Designing a minibinder for a Marinobacter antirestriction protein

How do you hold on to a protein surface that is both greasy and charged? The site considered here, on an antirestriction protein from Marinobacter, is mostly helical and mixes methionine, leucine, proline and phenylalanine with lysine, histidine, arginine and glutamate. A binder has to cover the nonpolar side chains while leaving the polar ones with either a partner or access to water.

The target sequence is: MVPRSKPEETPMTEQAIETPLICSRVSDEQRMNILPRYAGKHFMLLEGLIYKVMGEYSEAYQGGYWIMWELSNGAFYMAPGDRRETFPMTCAGNWYSGTMTADAAGVVACLVAFNRLAWHTREERFINLFYGLREWAAEHPEASEIFAAID

The starting design, a 66-residue minibinder, is: MKELLRNHLSPSQMIYAYLLKKEGMSIDEIIDKIAELSEDDLEEVERLVEKYGDDFYEDFVEEFLR

The two are predicted to dock like this:
């Protein structure tokens, strides 16, 4: 007699929601290793594209140090390092205009860059990074602004 | 070298600088090249990564980072 087989079908989304995401800052020692780990041979293209997208979305962006973050779902992102800074963000293509913290702006820049690299390289890794970061963005305090910007 | 580069280069630029050093480029040439990166450099870095394989990473960590 098979006593405890579970035929019950729990919706997959509900089970995914039950696992909280963890966001961990990448140490200064590890930050040199992160981009090849996630982007493979495309690490320079990815980093450059992230900065380019940030400049496209915010004319106020003038470079600087970026903090890198790893997510427990296997994705990562990076954001401008002055966490008190806010950025005016505009996207001509979707009429978005608003202001974001550095962290939210970084999420936007990385989502856009991951999407562009997915199309450019056809590599599943960038699709996975996009959707992994999108999952984090949905929990972000600025989720409404982030999703409006990338729409 | 590593202190100067670490203070002025992004993580990707540091790795590219190391790869260019392995190709025999001088420090002055590397600095000039990285200061004016182009689409050709994007292709070159990918070619060099394929050329050296993942094994270069341990040498990069030892030589450029520690």
């Amino acid at each position: 007699m098979v006593p405890r087989s579970k035929p019950e079908e729990t919706p997959m989304t509900e089970q995914a929601i039950e696992t909280p995401l963890i966001c961990s800052r990448v140490s200064d020692e590890q930050r040199m290793n992160i981009l090849p780990r996630y982007a493979g041979k495309h690490f320079m293209l990815l980093e450059g594209l992230i900065y380019k997208v940030m400049g496209e979305y915010s004319e106020a962006y003038q470079g600087g140090y970026w903090i890198m973050w790893e997510l427990s779902n296997g994705a990562f992102y990076m954001a401008p390092g002055d966490r008190r800074e806010t950025f005016p963000m505009t996207c001509a293509g979707n009429w978005y205009s608003g202001t974001m913290t550095a962290d939210a702006a970084g999420v936007v820049a990385c989502l856009v860059a991951f999407n562009r690299l997915a199309w450019h390289t056809r590599e599943e890794r960038f699709i996975n990074l996009f959707y992994g970061l999108r999952e984090w963005a949905a929990e972000h305090p600025e989720a409404s602004e982030i999703f409006a910007a990338i729409d | 070298m590593k202190e100067l580069l670490r203070n002025h280069l992004s993580p990707s630029q540091m790795i590219y600088a190391y790869l260019l050093k392995k190709e025999g480029m001088s420090i002055d040439e590397i600095i000039d090249k990285i200061a004016e990166l182009s689409e050709d450099d994007l292709e070159e870095v990918e070619r060099l990564v394929e050329k050296y394989g993942d094994d270069f990473y341990e040498d990069f960590v030892e030589e450029f980072l520690r």

Every structure and every effect on binding described here is computed by a structure prediction model, and none is measured.

In the starting complex, the binder's second helix sets P11, S12, M14, I15 and Y16 against a largely nonpolar stretch that includes the target's M32, P36, F43 and M44. Binder S10 and S12 form hydrogen bonds with the target's E47. The fourth helix runs past target residues K41 to L45, and the fifth reaches the target's M32. Each candidate makes one or two substitutions in the baseline, meaning the best design so far, and is compared with it. Substitutions always refer to the binder.

Candidate 1. Versus the baseline, E46Q is predicted to bind far worse. Binder E46, on the fourth helix, lies against the target's K41 and hydrogen bonds to its H42. Glutamine has nearly the same shape but no charge, and with it the model cannot place the binder reliably. A carboxylate may suit this lysine and histidine better than an amide does. The starting design remains the baseline.

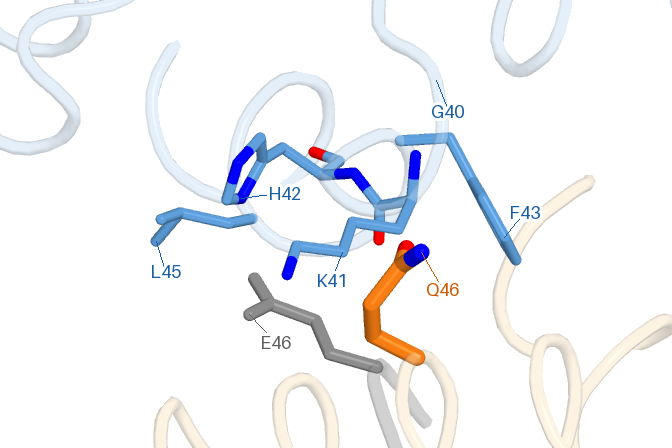
E46Q laid onto the earlier design's pose near target K41, H42 and F43, with the old side chain in gray, the new one in orange and target residues in blue. Here and below, any dashes link polar atoms that lie close in one sampled model; only those that persist from model to model count as bonds in the text.

Candidate 2. P11K with Y57N comes out much weaker than the baseline in the prediction. P11, at the start of the second helix, nestles against the target's M32 and M68, while Y57 on the fifth helix only grazes the target's N33. The candidate has no dependable docked arrangement. A charged lysine between methionines is a plausible problem, but so is the loss of the tyrosine ring, and this pair cannot separate the two. Neither substitution is kept.

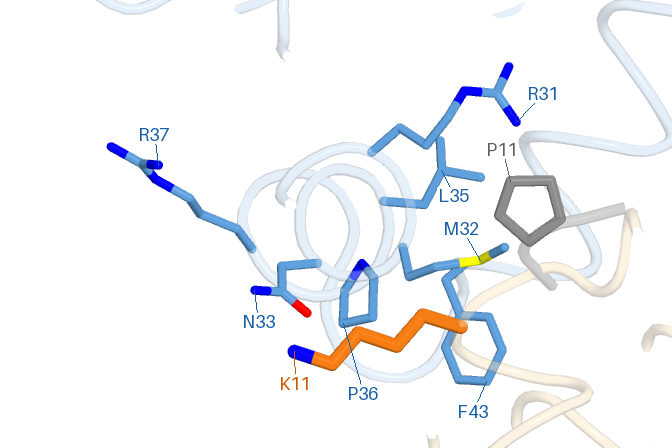
P11K laid onto the earlier design's pose, with target R31, M32, P36 and F43 among the residues drawn.

Candidate 3. According to the prediction, E46D makes the binder worse at holding the target. Aspartate keeps the negative charge on a side chain that is one carbon shorter, and the binder's position becomes uncertain. Charge alone is evidently not enough. Glutamate's extra length may be what lets it lie along the target's K41 and still reach H42, and E46 stays.

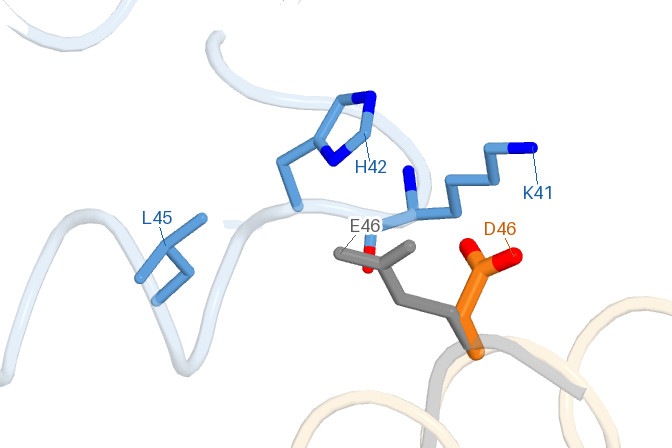
E46D laid onto the earlier design's pose beside target K41, H42 and L45.

Candidate 4. Per the model, P11Q probably impairs recognition of the target. This time position 11 changes alone, and no trustworthy complex emerges. Proline offers the target's M32 and M68 a compact nonpolar ring, and it also fits well at the start of a helix. Glutamine, like lysine, is flexible and polar at its tip, so it could give up either advantage. The baseline keeps its proline.

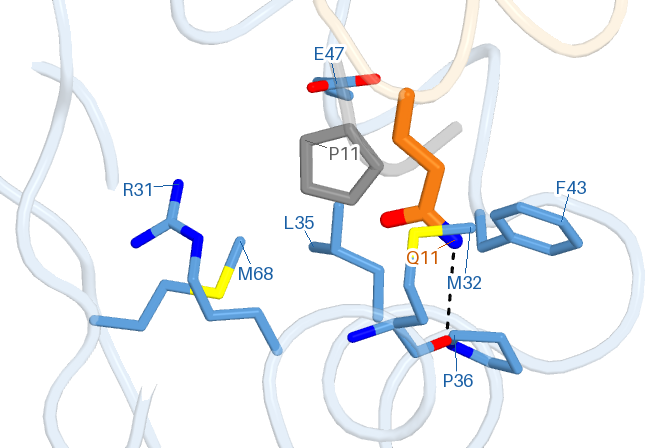
P11Q with nearby target residues, including R31, M32 and M68.

Candidate 5. In our computational screen, D41N with L42M is predicted to strengthen binding. Both sit on the fourth helix. Binder D41 just brushes the target's M44, and N41 makes no lasting contact. Binder L42 rests on the target's M44 and L45, whereas M42 keeps only M44. Elsewhere, binder P11 picks up the target's R31 and binder V61 picks up its N33. The local contacts do not explain the gain, which may come from a small shift in how the binder sits. Neither substitution can take the credit alone, and both enter the new baseline.

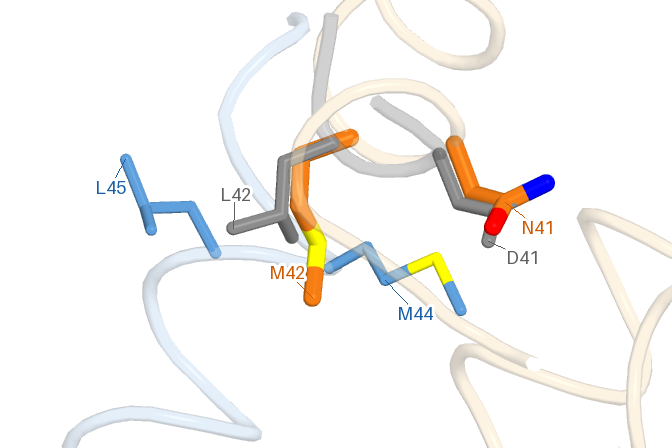
L42M and D41N shown with target M44 and L45.

Candidate 6. With S10R and S12H on the binder, predicted affinity falls far below the baseline. Both serines hydrogen bond to the target's E47. S12 also bonds to E47 through its own backbone, bonds to the backbone of the target's F43, and fits closely against F43 and M44. Arginine might look like a natural partner for a glutamate, yet the model finds no convincing way to dock this candidate. Larger side chains probably disrupt the short-range network, though either substitution could be responsible. Both are dropped.

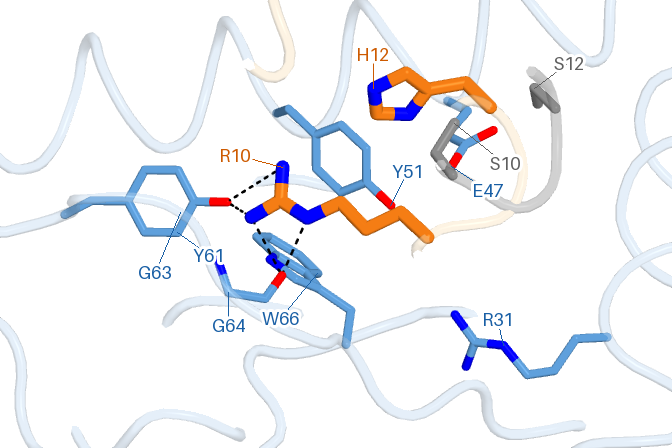
S12H and S10R with target residues including R31, E47, Y51 and W66.

Candidate 7. Versus the baseline, E46A with E50R is expected to bind far worse. Binder E46 and E50 lie one helical turn apart, both against the target's K41, and E50 forms a salt bridge with it. Alanine cannot hydrogen bond to the target's H42, and arginine puts a positive charge next to the lysine. The complex is no longer well defined. Removing both acids probably spoils the electrostatic match, although their separate shares are unknown. The baseline retains both glutamates.

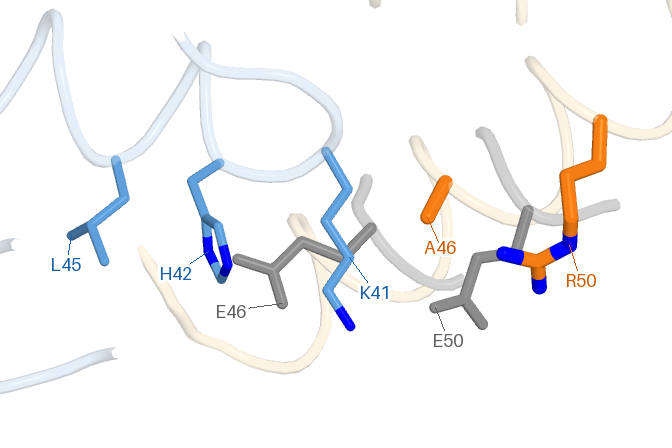
E46A and E50R next to target K41, H42 and L45.

Candidate 8. E46D, now on the baseline carrying N41 and M42, is much weaker in the prediction. Once again the model cannot settle on a placement for the binder. The substitutions about a turn away do not make the shorter acid acceptable, which supports the idea that reach matters for meeting the target's K41 and H42. The baseline is unchanged.

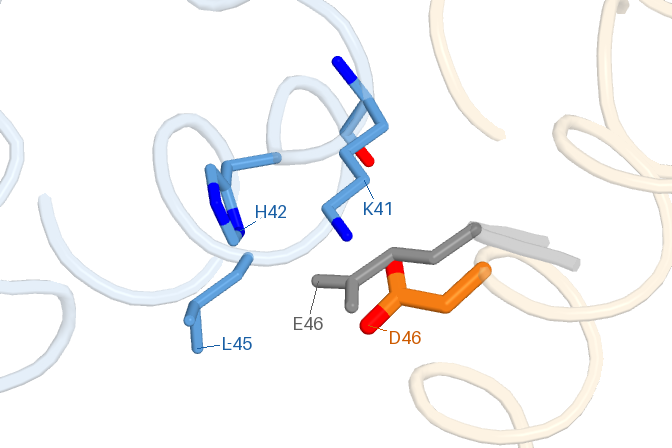
E46D shown with target K41, H42 and L45.

Candidate 9. According to the prediction, E46I with F64M leaves the binder worse at holding the target. Isoleucine still leans on the target's K41, but it cannot form the hydrogen bond to H42, and binder P11 loses touch with the target's R31. Position 64, on the fifth helix, has no consistent target contact as either phenylalanine or methionine. The missing hydrogen bond is the most visible explanation, though an indirect effect of F64M is possible. Neither is carried forward.

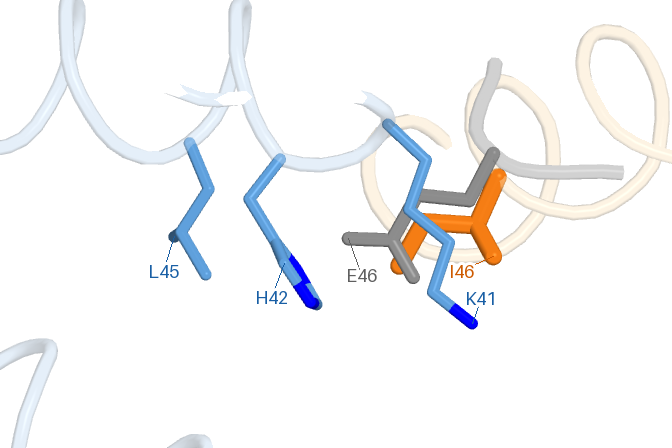
E46I beside target K41, H42 and L45.

Candidate 10. Per the model, Y16H probably impairs recognition of the target severely. Binder Y16, on the second helix, lies over the target's M44, and methionine generally pairs well with aromatic rings. Histidine is aromatic too, but smaller and more polar, and it yields no reliable complex. The likely lesson is that this methionine needs a broad, mostly nonpolar cover. Y16 stays.

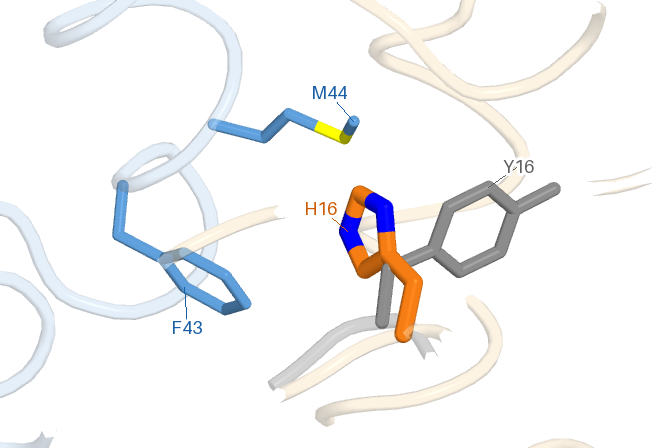
Y16H laid onto the earlier design's pose near target F43 and M44.

Candidate 11. In our screen, Y57L is predicted to strengthen binding. In the current baseline, binder Y57 touches the target's P36, and leucine keeps that contact. The only other change is that binder V49 moves off the target's F43, so the contacts offer no clear reason for the improvement. A smaller aliphatic side chain may simply sit more comfortably against the proline. L57 joins N41 and M42 in the baseline.

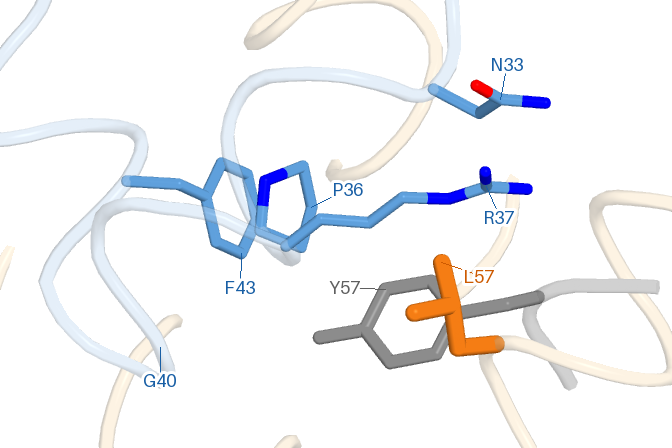
Y57L with target N33, P36, R37 and F43 among the residues drawn.

Candidate 12. With I15R on the binder, computed affinity drops sharply relative to the baseline. Binder I15, on the second helix, sits against the target's P36 and F43, in the nonpolar middle of the site. With arginine there, the binder has no clear docking position. Burying a long, charged side chain against these rings would probably cost both fit and hydration. The isoleucine is retained.

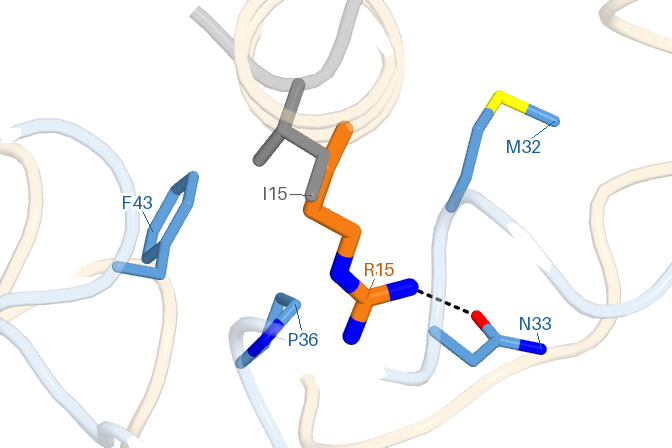
I15R facing target M32, N33, P36 and F43.

Candidate 13. Versus the baseline, S12L is predicted to bind far worse. With the target's F43 and M44 so close, a greasier residue might seem attractive. But leucine has no hydroxyl to offer the target's E47 or the backbone of F43, and it needs much more room than serine. The model cannot dock it with any certainty. Taken with candidate 6, this suggests that position 12 needs a small hydrogen-bonding side chain, and S12 stays.

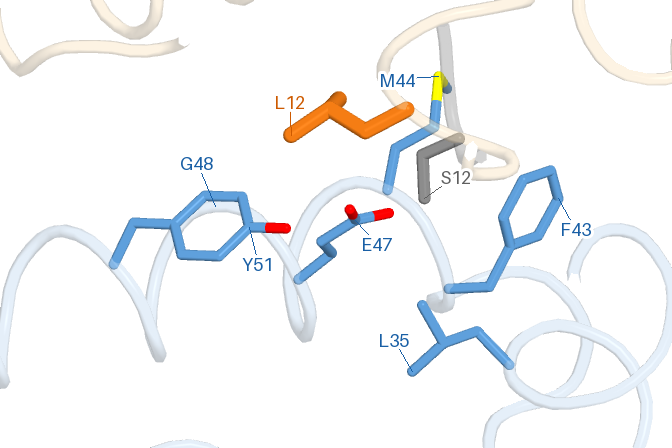
S12L with target residues including F43, M44, E47 and Y51.

Candidate 14. M42Y comes out stronger than the baseline in the prediction. Binder M42 touches only the target's M44, while tyrosine spans both M44 and L45. Binder F56 also gains a contact with the target's F43. The original leucine reached M44 and L45 as well, so touching both is unlikely to be the whole story, and the broad, flat ring may cover them more effectively. Y42 replaces M42 in the baseline.

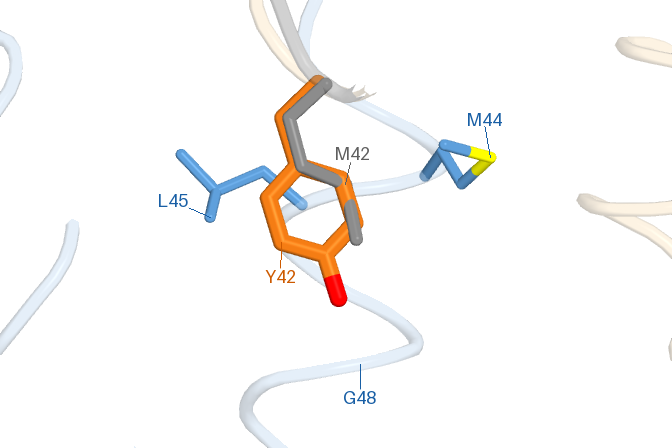
M42Y shown with target M44, L45 and G48.

Candidate 15. According to the prediction, E46R with F60M makes the binder worse at holding the target. Arginine lies against the target's K41 and H42, but the hydrogen bond to H42 is gone. On the fifth helix, binder F60 touches the target's N33, and M60 touches its M32 instead. Binder V49 regains the target's F43, but P11 loses R31 and M32, and F56 loses P36. Either the charge reversal or the rearranged packing could account for the decline, and both substitutions are set aside.

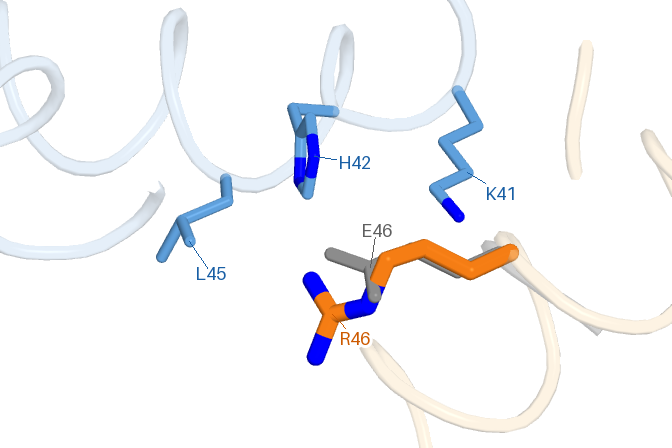
E46R next to target K41, H42 and L45.

Candidate 16. Per the model, L57F probably weakens recognition of the target a great deal. By now binder L57 touches the target's N33, P36 and R37, and phenylalanine keeps only P36. Binder F60 gains the target's M32, but F56 loses P36 and F43, and P11 loses R31. Since leucine also outperforms tyrosine here, a rigid aromatic ring may keep the fifth helix from seating well. L57 remains.

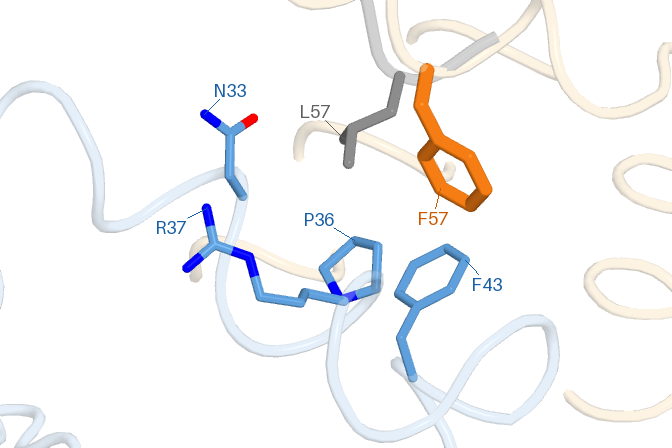
L57F with target N33, P36, R37 and F43.

Candidate 17. In our screen, L9F is predicted to leave binding about the same. Binder position 9 lies in the loop before the second helix, and neither leucine nor phenylalanine makes a sustained contact with the target. The extra nonpolar surface apparently has nothing on the target to meet, so the baseline keeps L9.

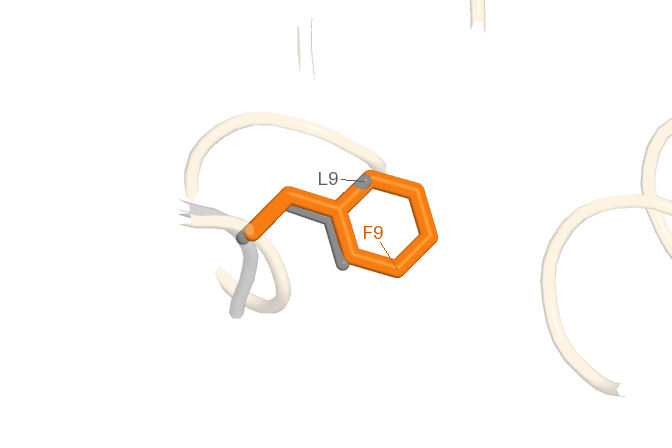
L9F, with no target residue close enough to be drawn.

The best design overall is candidate 14, which differs from the start by D41N, L42Y and Y57L. It is predicted to bind far better than the starting design, and the model is confident in its interface.

Its sequence is: MKELLRNHLSPSQMIYAYLLKKEGMSIDEIIDKIAELSEDNYEEVERLVEKYGDDFLEDFVEEFLR

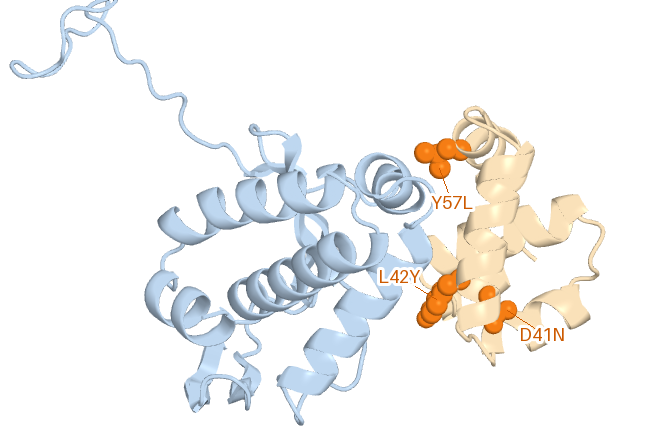
The whole final complex, with the target in pale blue, the binder in pale orange and the side chains that differ from the start as orange spheres.

So what does this target want? The predictions favor a nonpolar center with closely fitted polar contacts beside it. On the binder's second helix, that means a compact proline at 11 against the target's R31, M32 and M68, a nonpolar isoleucine at 15 against its P36 and F43, and a large aromatic ring at 16 over its M44. Serine at 12 supplies hydrogen bonds to the target's E47 and F43 backbone. It is supported by serine at 10, which is only tested together with 12.

On the fourth helix, the predictions favor tyrosine at 42 across the target's M44 and L45, and glutamate at 46, with both the charge and the reach to meet the target's K41 and H42. Glutamate at 50 adds a salt bridge to K41, though it is never changed alone. On the fifth helix, leucine at 57 is preferred to an aromatic ring beside the target's N33, P36 and R37, with binder F56, F60, V61 and L65 completing that face.

The predictions argue against polar or charged replacements at 11, 15 and 16, bulk at 12, and even conservative changes at 46. Extra nonpolar surface at position 9, which does not engage the target, brings no predicted benefit.